# Designing a nanobody against pyridoxine/pyridoxamine 5'-phosphate oxidase

Our target is pyridoxine/pyridoxamine 5'-phosphate oxidase from Actinomycetes.

Target sequence: MGVELSEAVRALIDGRNYAALATINADGGPQTSAMWVGRDGDDLLFSTVAGRSKERNMRRDPRVSVTIMDREDPERYTEIRGRASITPDPERSLDNELSHKYDGRDAGPDAPGAERVIVRVVAERVTGHVR

Starting nanobody, numbered sequentially along the chain: QVQLQESGGGLVQAGGSLRLTCALSERFNPLYELGWFRQPPGKEREFVASLLWAFGSTHYTDSVKGRFTISRDNAENTLYLQMNSLKTEDTAVYYCAAGESGDPSDPEDYDYWGQGTQVTVSS

Here is the predicted structure of the unmutated complex.
């Protein structure tokens, strides 16, 4: 059970703001990428494909940090530290939901053989200017 | 359903230039990275250059900086690699690739690959 998010933090997640998702590489170094982000209650949701570097990182070490900056006022940001868990998304429901949120349409087809997954981040600590 | 088709490879003298073209069959979402990789004879596939499609942001491996330019034509849905001042060590099969935003230098972060085009640089 993670920490509860404030309404202000929920609003940053729900907006069309990009998330910077940091994961831990095998050598202990960070890897950060820009992601579309969604929310289920106080959990953050990301869509990716099994076998990606970030997905392999999170399977090996579930500790993550997520920074979300307001697109219009980037000094309004939150950092959410938490743990990732990964479940299959064979119907691509999250992928399509995020594509509608950010791009206004269903996601295009995945490559043959791709295994779409949902990354769920349970928040353990919230910092930054919006918390 | 997404297809990537490279063209423009060939034989060229050291110091010469080539432009590689990658035709894309569909538009990707804004967070897709498009990249060029190469596989020199007897070696593993290695990163050359990448471009974040929606924003035009680029990244290059050190050995090609200042000599190679990755670019795109959004209207033609086409990715380019302009290769100038070619060296014999640039000899490789060049691959076009596309994947969601991640580590642009990691081939495992790319979902779609072309079949490759041979570039041979003679001294």
């Amino acid at each position: 059970m993670g920490v509860e998010l404030s309404e202000a933090v929920r609003a940053l997640i729900d907006g069309r703001n990009y998330a910077a998702l940091a994961t831990i590489n095998a050598d202990g170094g960070p890897q950060t990428s820009a992601m579309w982000v969604g929310r289920d209650g106080d959990d953050l949701l990301f869509s990716t494909v099994a076998g990606r570097s970030k997905e392999r990182n999170m399977r090996r070490d579930p500790r993550v940090s997520v920074t979300i900056m307001d697109r219009e006022d980037p000094e309004r940001y939150t950092e959410i530290r938490g743990r990732a868990s990964i479940t299959p998304d064979p119907e691509r429901s999250l992928d399509n939901e995020l594509s509608h949120k950010y791009d206004g349409r269903d996601a295009g087809p995945d490559a043959p053989g791709a295994e779409r997954v949902i990354v769920r981040v349970v928040a353990e600590r919230v910092t930054g200017h919006v918390r | 359903q997404v297809q990537l088709q490279e063209s423009g490879g060939g034989l060229v003298q050291a110091g010469g230039s080539l432009r590689l073209t990658c035709a894309l069959s569909e538009r990707f979402n804004p967070l897709y990275e498009l990249g060029w990789f190469r596989q020199p004879p007897g070696k593993e596939r290695e990163f050359v250059a990448s471009l974040l499609w929606a924003f035009g942001s680029t990244h290059y491996t050190d050995s090609v900086k200042g000599r190679f330019t990755i670019s795109r034509d959004n209207a033609e849905n086409t990715l380019y690699l302009q290769m100038n001042s070619l060296k014999t060590e640039d000899t490789a099969v060049y691959y076009c690739a596309a994947g969601e935003s991640g580590d642009p230098s990691d081939p495992e972060d790319y979902d779609y690959w072309g079949q490759g085009t041979q570039v041979t640089v003679s001294s």

Nothing here is measured in an experiment; the structures and binding effects are all computed predictions.

## 1. Glutamate 108 to tryptophan

We begin in the binder's CDR3 loop, changing glutamate 108 to tryptophan. The glutamate only grazes the target's Gly51, Arg52 and Arg56. Predicted affinity falls, and the mutant cannot be placed reliably on the target. A bulky, neutral ring probably suits this positive patch less well than an acid. Our template, the best design so far, remains the starting nanobody.

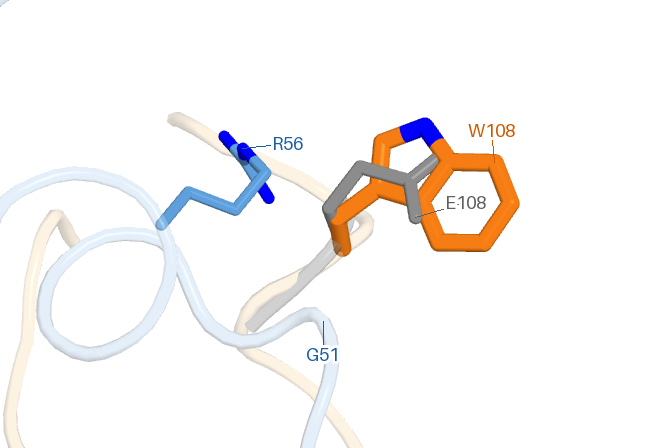
Glutamate 108 to tryptophan, with the old side chain gray, the new one orange, and target Gly51 and Arg56 blue. Here and below, any dashes link polar atoms that lie close in one sampled model; some don't hold up in repeat predictions, and the text doesn't count them.

## 2. Tyrosine 112 to phenylalanine

Further along CDR3, we change tyrosine 112 to phenylalanine. The tyrosine rests against target Asp110 and Ala111 and hydrogen-bonds to the backbone of Pro109 and Ala111. The substitution is computed to be favorable. The hydrogen bonds go but the packing stays, suggesting that the ring is what matters and the hydroxyl may not repay the cost of leaving water. Phe112 joins the template.

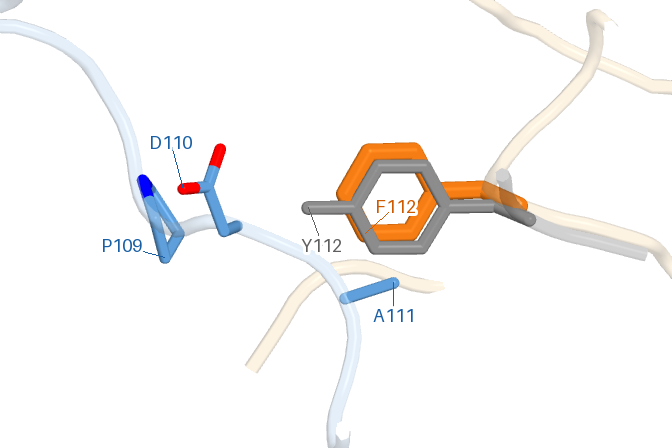
Tyrosine 112 to phenylalanine, beside target Pro109, Asp110 and Ala111.

## 3. Asparagine 29 to serine

Now to CDR1, where we change asparagine 29 to serine. The asparagine lies against the target's Trp36. We get a predicted loss. Serine still meets that tryptophan, so the contacts offer no clear explanation; perhaps the larger amide covers the ring better. We keep Asn29.

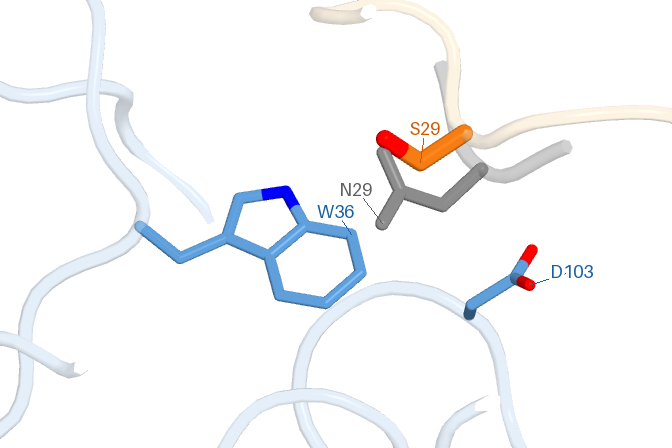
Asparagine 29 to serine, with target Trp36 and Asp103.

## 4. Glutamate 100 to alanine

Consider glutamate 100 to alanine, in CDR3. The glutamate leans on target Arg52 and forms salt bridges with Arg52 and Arg116, but also sits near the like charge of Asp95. Predicted affinity falls sharply, and no dependable binding mode emerges. Attraction to the arginines apparently outweighs the nearby repulsion, and Glu100 stays.

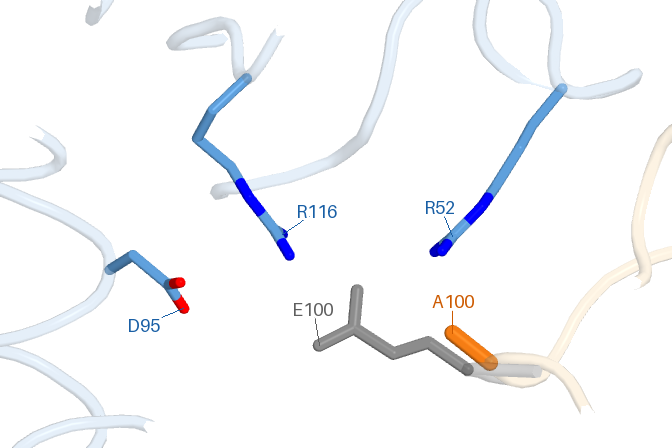
Glutamate 100 to alanine, among target Arg52, Asp95 and Arg116.

## 5. Glutamate 108 to aspartate and aspartate 111 to glycine

This CDR3 mutant combines glutamate 108 to aspartate with aspartate 111 to glycine. Glu108 skims target Gly51, Arg52 and Arg56, while Asp111 has a salt bridge to Arg52. Together they give a predicted gain.

Asp108 now forms a salt bridge with target Arg56, and Gly111 only brushes target Arg52 and Ala111. The binder's Glu100 also loses its packing and salt bridge with Arg52. The shorter acid may be better placed, or glycine may let the loop relax; we cannot separate the two. Both enter the template.

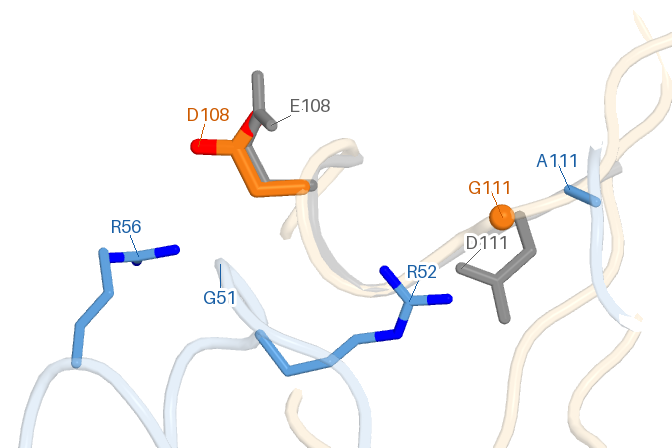
Glutamate 108 to aspartate and aspartate 111 to glycine, with target Gly51, Arg52, Arg56 and Ala111.

## 6. Aspartate 109 to glycine

In the same stretch, we change aspartate 109 to glycine. The aspartate nestles against target Arg52 and Ser53, hydrogen-bonding to both the backbone and side chain of that serine. The predicted loss is large, and the mutant's placement becomes uncertain. That polar network probably anchors the loop, and glycine has no side chain to sustain it. Asp109 stays.

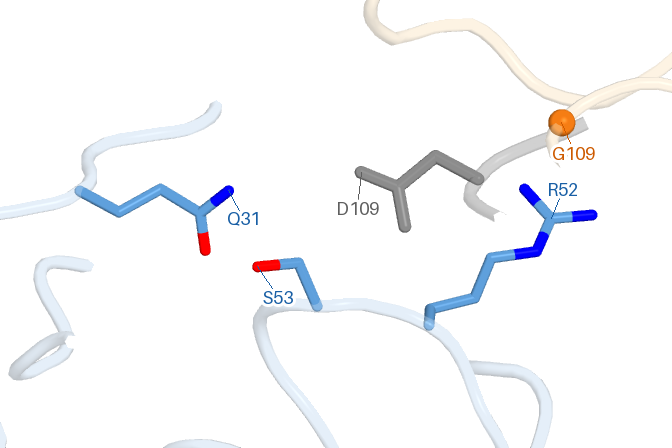
Aspartate 109 to glycine, near target Gln31, Arg52 and Ser53.

## 7. Aspartate 108 to tryptophan

Next comes aspartate 108 to tryptophan, replacing an acid that pairs with target Arg56. This is computed to be unfavorable. Trp108 makes a backbone hydrogen bond to target Arg52, but the salt bridge is gone. Elsewhere, binder Ser101 loses its hydrogen bond to the backbone of target Ala34, and binder Glu100 is no longer close to target Asp95. Tryptophan has now fared worse than either acid, suggesting that negative charge matters here. We keep Asp108.

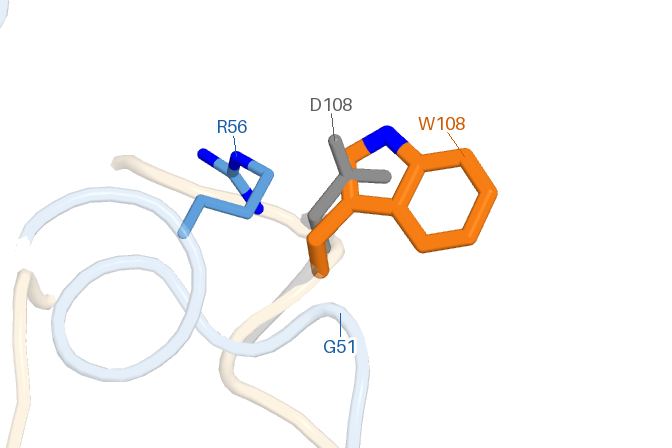
Aspartate 108 to tryptophan, beside target Gly51 and Arg56.

## 8. Proline 30 to tyrosine

Back in CDR1, we change proline 30 to tyrosine. The proline makes only glancing contact with target Trp36. Predicted affinity is essentially unchanged. Tyrosine makes similarly faint contact with target Tyr18, and binder Ser101 loses its hydrogen bond to target Ala34. Neither residue at position 30 seems to contribute much, and the template retains proline.

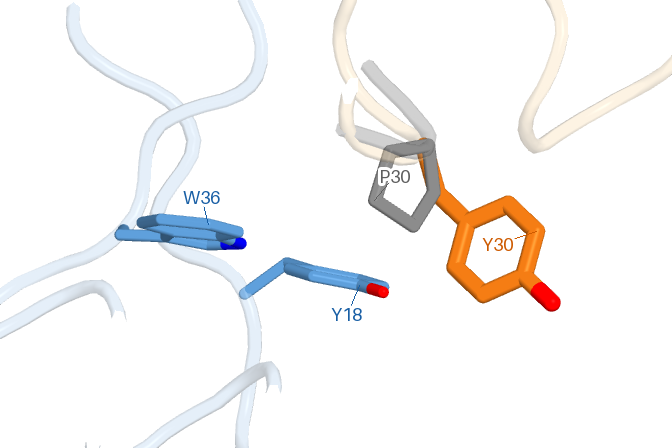
Proline 30 to tyrosine, with target Tyr18 and Trp36.

## 9. Arginine 27 to serine

What about arginine 27 to serine? This CDR1 arginine makes a backbone hydrogen bond to target Arg105, with their positive charges close together. Predicted affinity falls. Serine removes the repulsion, but it loses the hydrogen bond and hardly reaches Arg105. A long, flexible side chain may help position the backbone, and Arg27 remains.

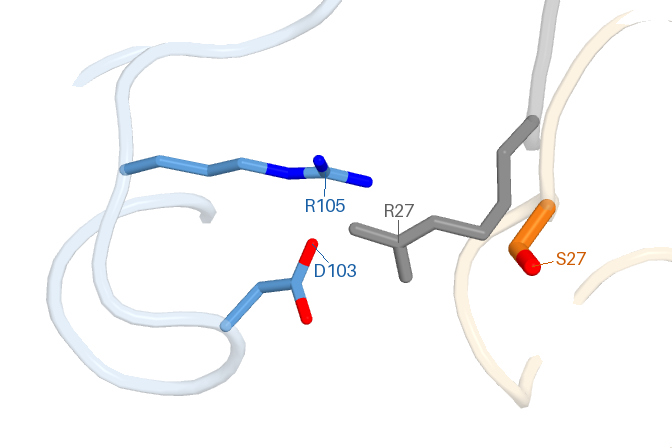
Arginine 27 to serine, near target Asp103 and Arg105.

## 10. Proline 30 to lysine and aspartate 109 to serine

Here we pair proline 30 to lysine with aspartate 109 to serine. Recall that the proline grazes target Trp36, while the aspartate sits against target Arg52 and hydrogen-bonds with Ser53. The pair is computed to be strongly unfavorable, with no trustworthy bound arrangement. Given the glycine mutant at 109, losing the aspartate is the likelier cause, although lysine may contribute. Neither is kept.

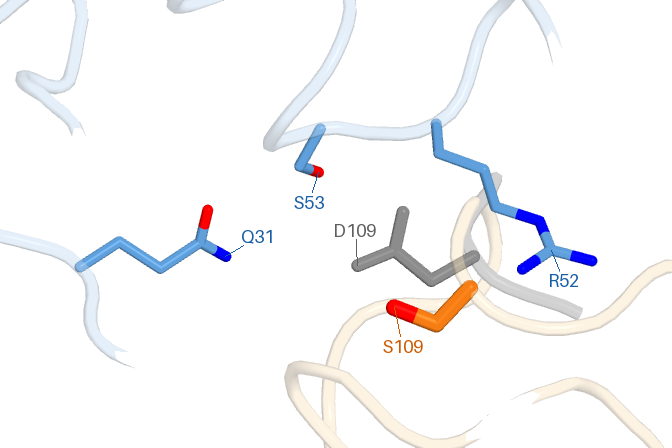
Aspartate 109 to serine, with target Gln31, Arg52 and Ser53.

## 11. Glycine 102 to aspartate and aspartate 108 to glutamate

Within CDR3, we change glycine 102 to aspartate and aspartate 108 to glutamate. The glycine lightly contacts target Gln31, Ser33 and Lys54; the aspartate bridges to target Arg56. A large predicted loss follows, and the complex is too uncertain to read new contacts from. Glu108 was tolerated in the starting design, so we might suspect crowding at 102, but the effects are not isolated. The template stands.

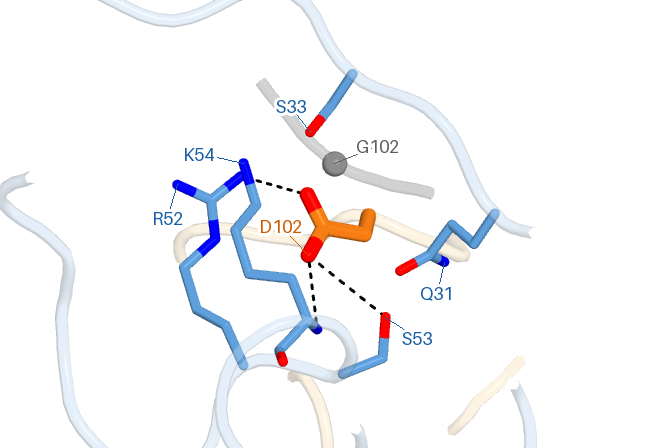
Glycine 102 to aspartate, among target Gln31, Ser33, Arg52, Ser53 and Lys54.

## 12. Arginine 27 to glutamine and aspartate 103 to leucine

Now take arginine 27 to glutamine together with aspartate 103 to leucine. Arg27 has its backbone hydrogen bond to the like-charged target Arg105, and Asp103, in CDR3, just reaches target Gln31 and Ser53. Predicted affinity falls steeply.

Yet Gln27 keeps the hydrogen bond, and Leu103 settles against target Gln31. Binder Glu26 gains packing with target Pro109, and binder Glu100 regains its salt bridge to target Arg52. These contacts do not explain the outcome, a reminder that a busier interface need not be a better one. We discard both substitutions.

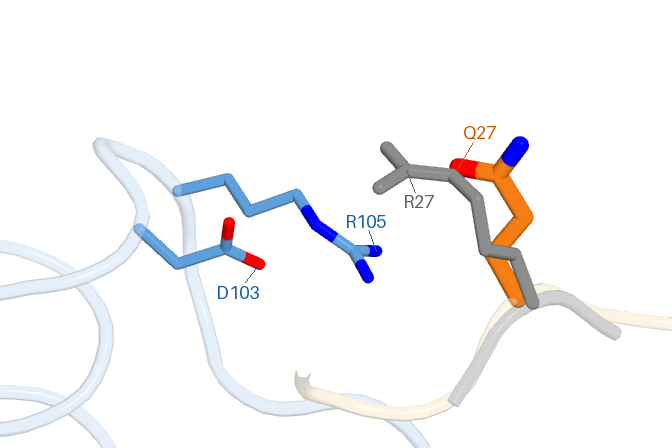
Arginine 27 to glutamine, beside target Asp103 and Arg105.

## 13. Serine 101 to lysine

This mutant changes serine 101 to lysine in CDR3. The serine hydrogen-bonds to the backbone of target Ala34, and its own backbone bonds to target Lys54. The result is a heavy predicted loss, without a well-defined complex. A long, positive side chain probably fits poorly in a snug site beside another lysine. Ser101 stays.

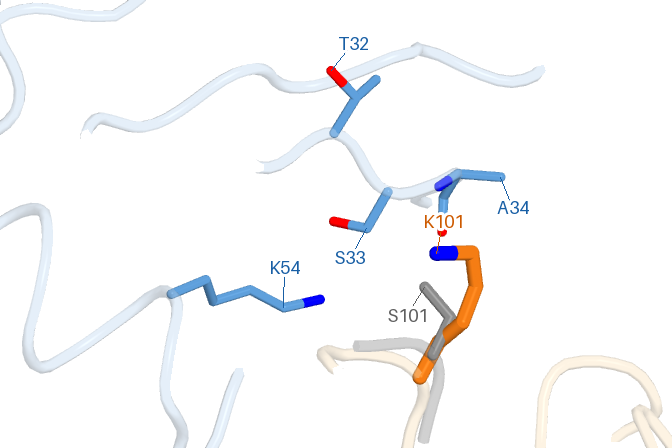
Serine 101 to lysine, with target Thr32, Ser33, Ala34 and Lys54.

## 14. Leucine 31 to valine

In CDR1, we change leucine 31 to valine. The leucine lies across a hydrophobic patch formed by target Tyr18, Ala34, Met35 and Trp36. The substitution is computed to be unfavorable. Valine retains packing only with Tyr18, so it appears too short to span the patch. We keep leucine.

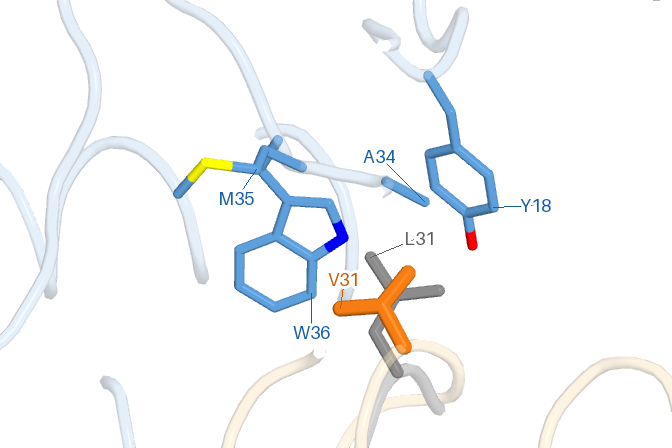
Leucine 31 to valine, with target Tyr18, Ala34, Met35 and Trp36.

## 15. Glutamate 26 to histidine

Staying in CDR1, we change glutamate 26 to histidine. The glutamate has no persistent partner on the target. Predicted affinity rises. Histidine merely brushes target Gly108 and Pro109, which hardly accounts for the gain, though shedding a negative charge near that loop might help. His26 goes into the template.

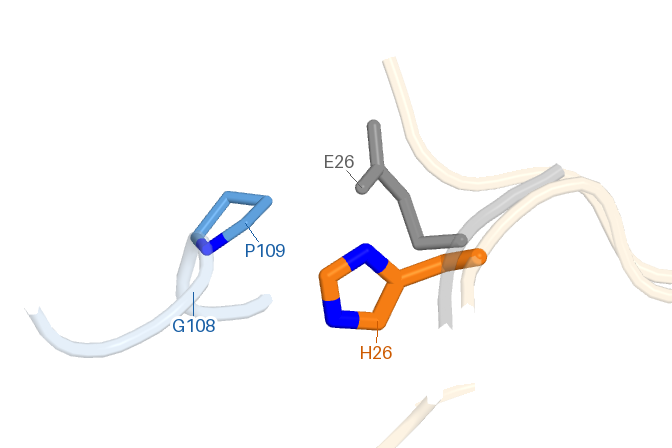
Glutamate 26 to histidine, near target Gly108 and Pro109.

## 16. Arginine 27 to tyrosine

Next door, we change arginine 27 to tyrosine. The arginine still makes its backbone hydrogen bond to target Arg105. We see a predicted loss. Tyrosine keeps only marginal contact with Arg105, and binder Ser101 loses its bond to target Ala34. As with serine, the backbone at 27 may shift out of bonding position. Arg27 stays.

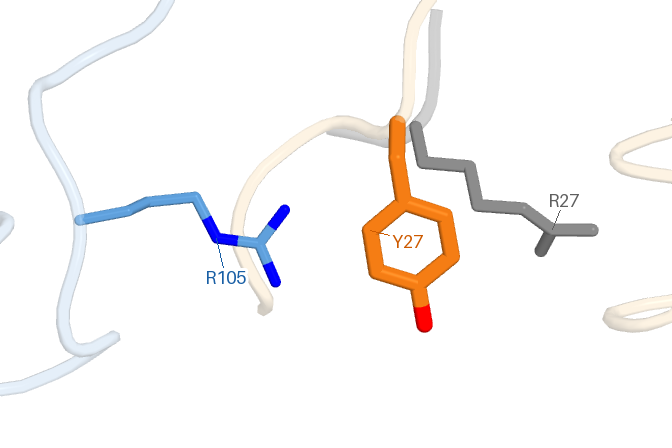
Arginine 27 to tyrosine, beside target Arg105.

## The best design and what the target wants

Our best design carries glutamate 26 to histidine, glutamate 108 to aspartate, aspartate 111 to glycine and tyrosine 112 to phenylalanine. Its predicted gain over the start is large, although confidence in the modelled interface is only moderate.

Final sequence: QVQLQESGGGLVQAGGSLRLTCALSHRFNPLYELGWFRQPPGKEREFVASLLWAFGSTHYTDSVKGRFTISRDNAENTLYLQMNSLKTEDTAVYYCAAGESGDPSDPDDYGFWGQGTQVTVSS

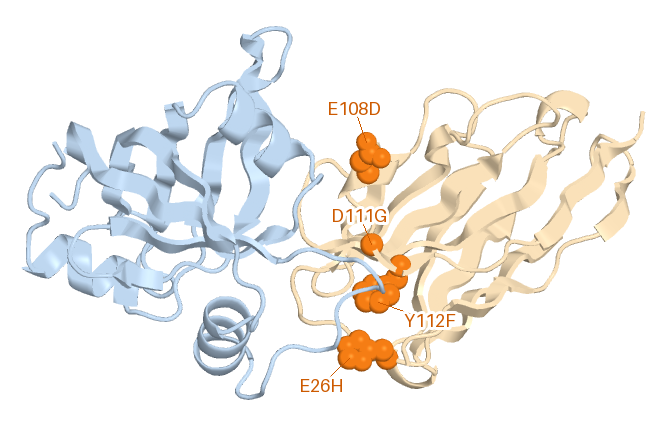
The whole final complex, with the target pale blue, the binder pale orange, and side chains that differ from the start as orange spheres.

So what do the predictions favor? In CDR3, they favor well-placed acids: Glu100 facing target Arg116, Asp106 and Asp108 facing target Arg56, and Asp109 bonded to target Ser53. Asp106 was never varied, so its role rests on the modelled contact alone. Not every salt bridge is needed, since Asp111 was lost in a favorable pair. The predictions also favor a small, polar Ser101 and a plain aromatic ring at 112, against target Asp110 and Ala111.

In CDR1, they favor a leucine at 31 to span the hydrophobic patch, Asn29 against target Trp36, Arg27 with its backbone bonded to target Arg105, and histidine over glutamate at 26.

Above all, they argue against removing the binder's acids at 100 and 109 or putting lysine at 101. Tryptophan at 108 and shorter side chains at 29 and 31 are also best avoided, as, less certainly, is replacing Gly102.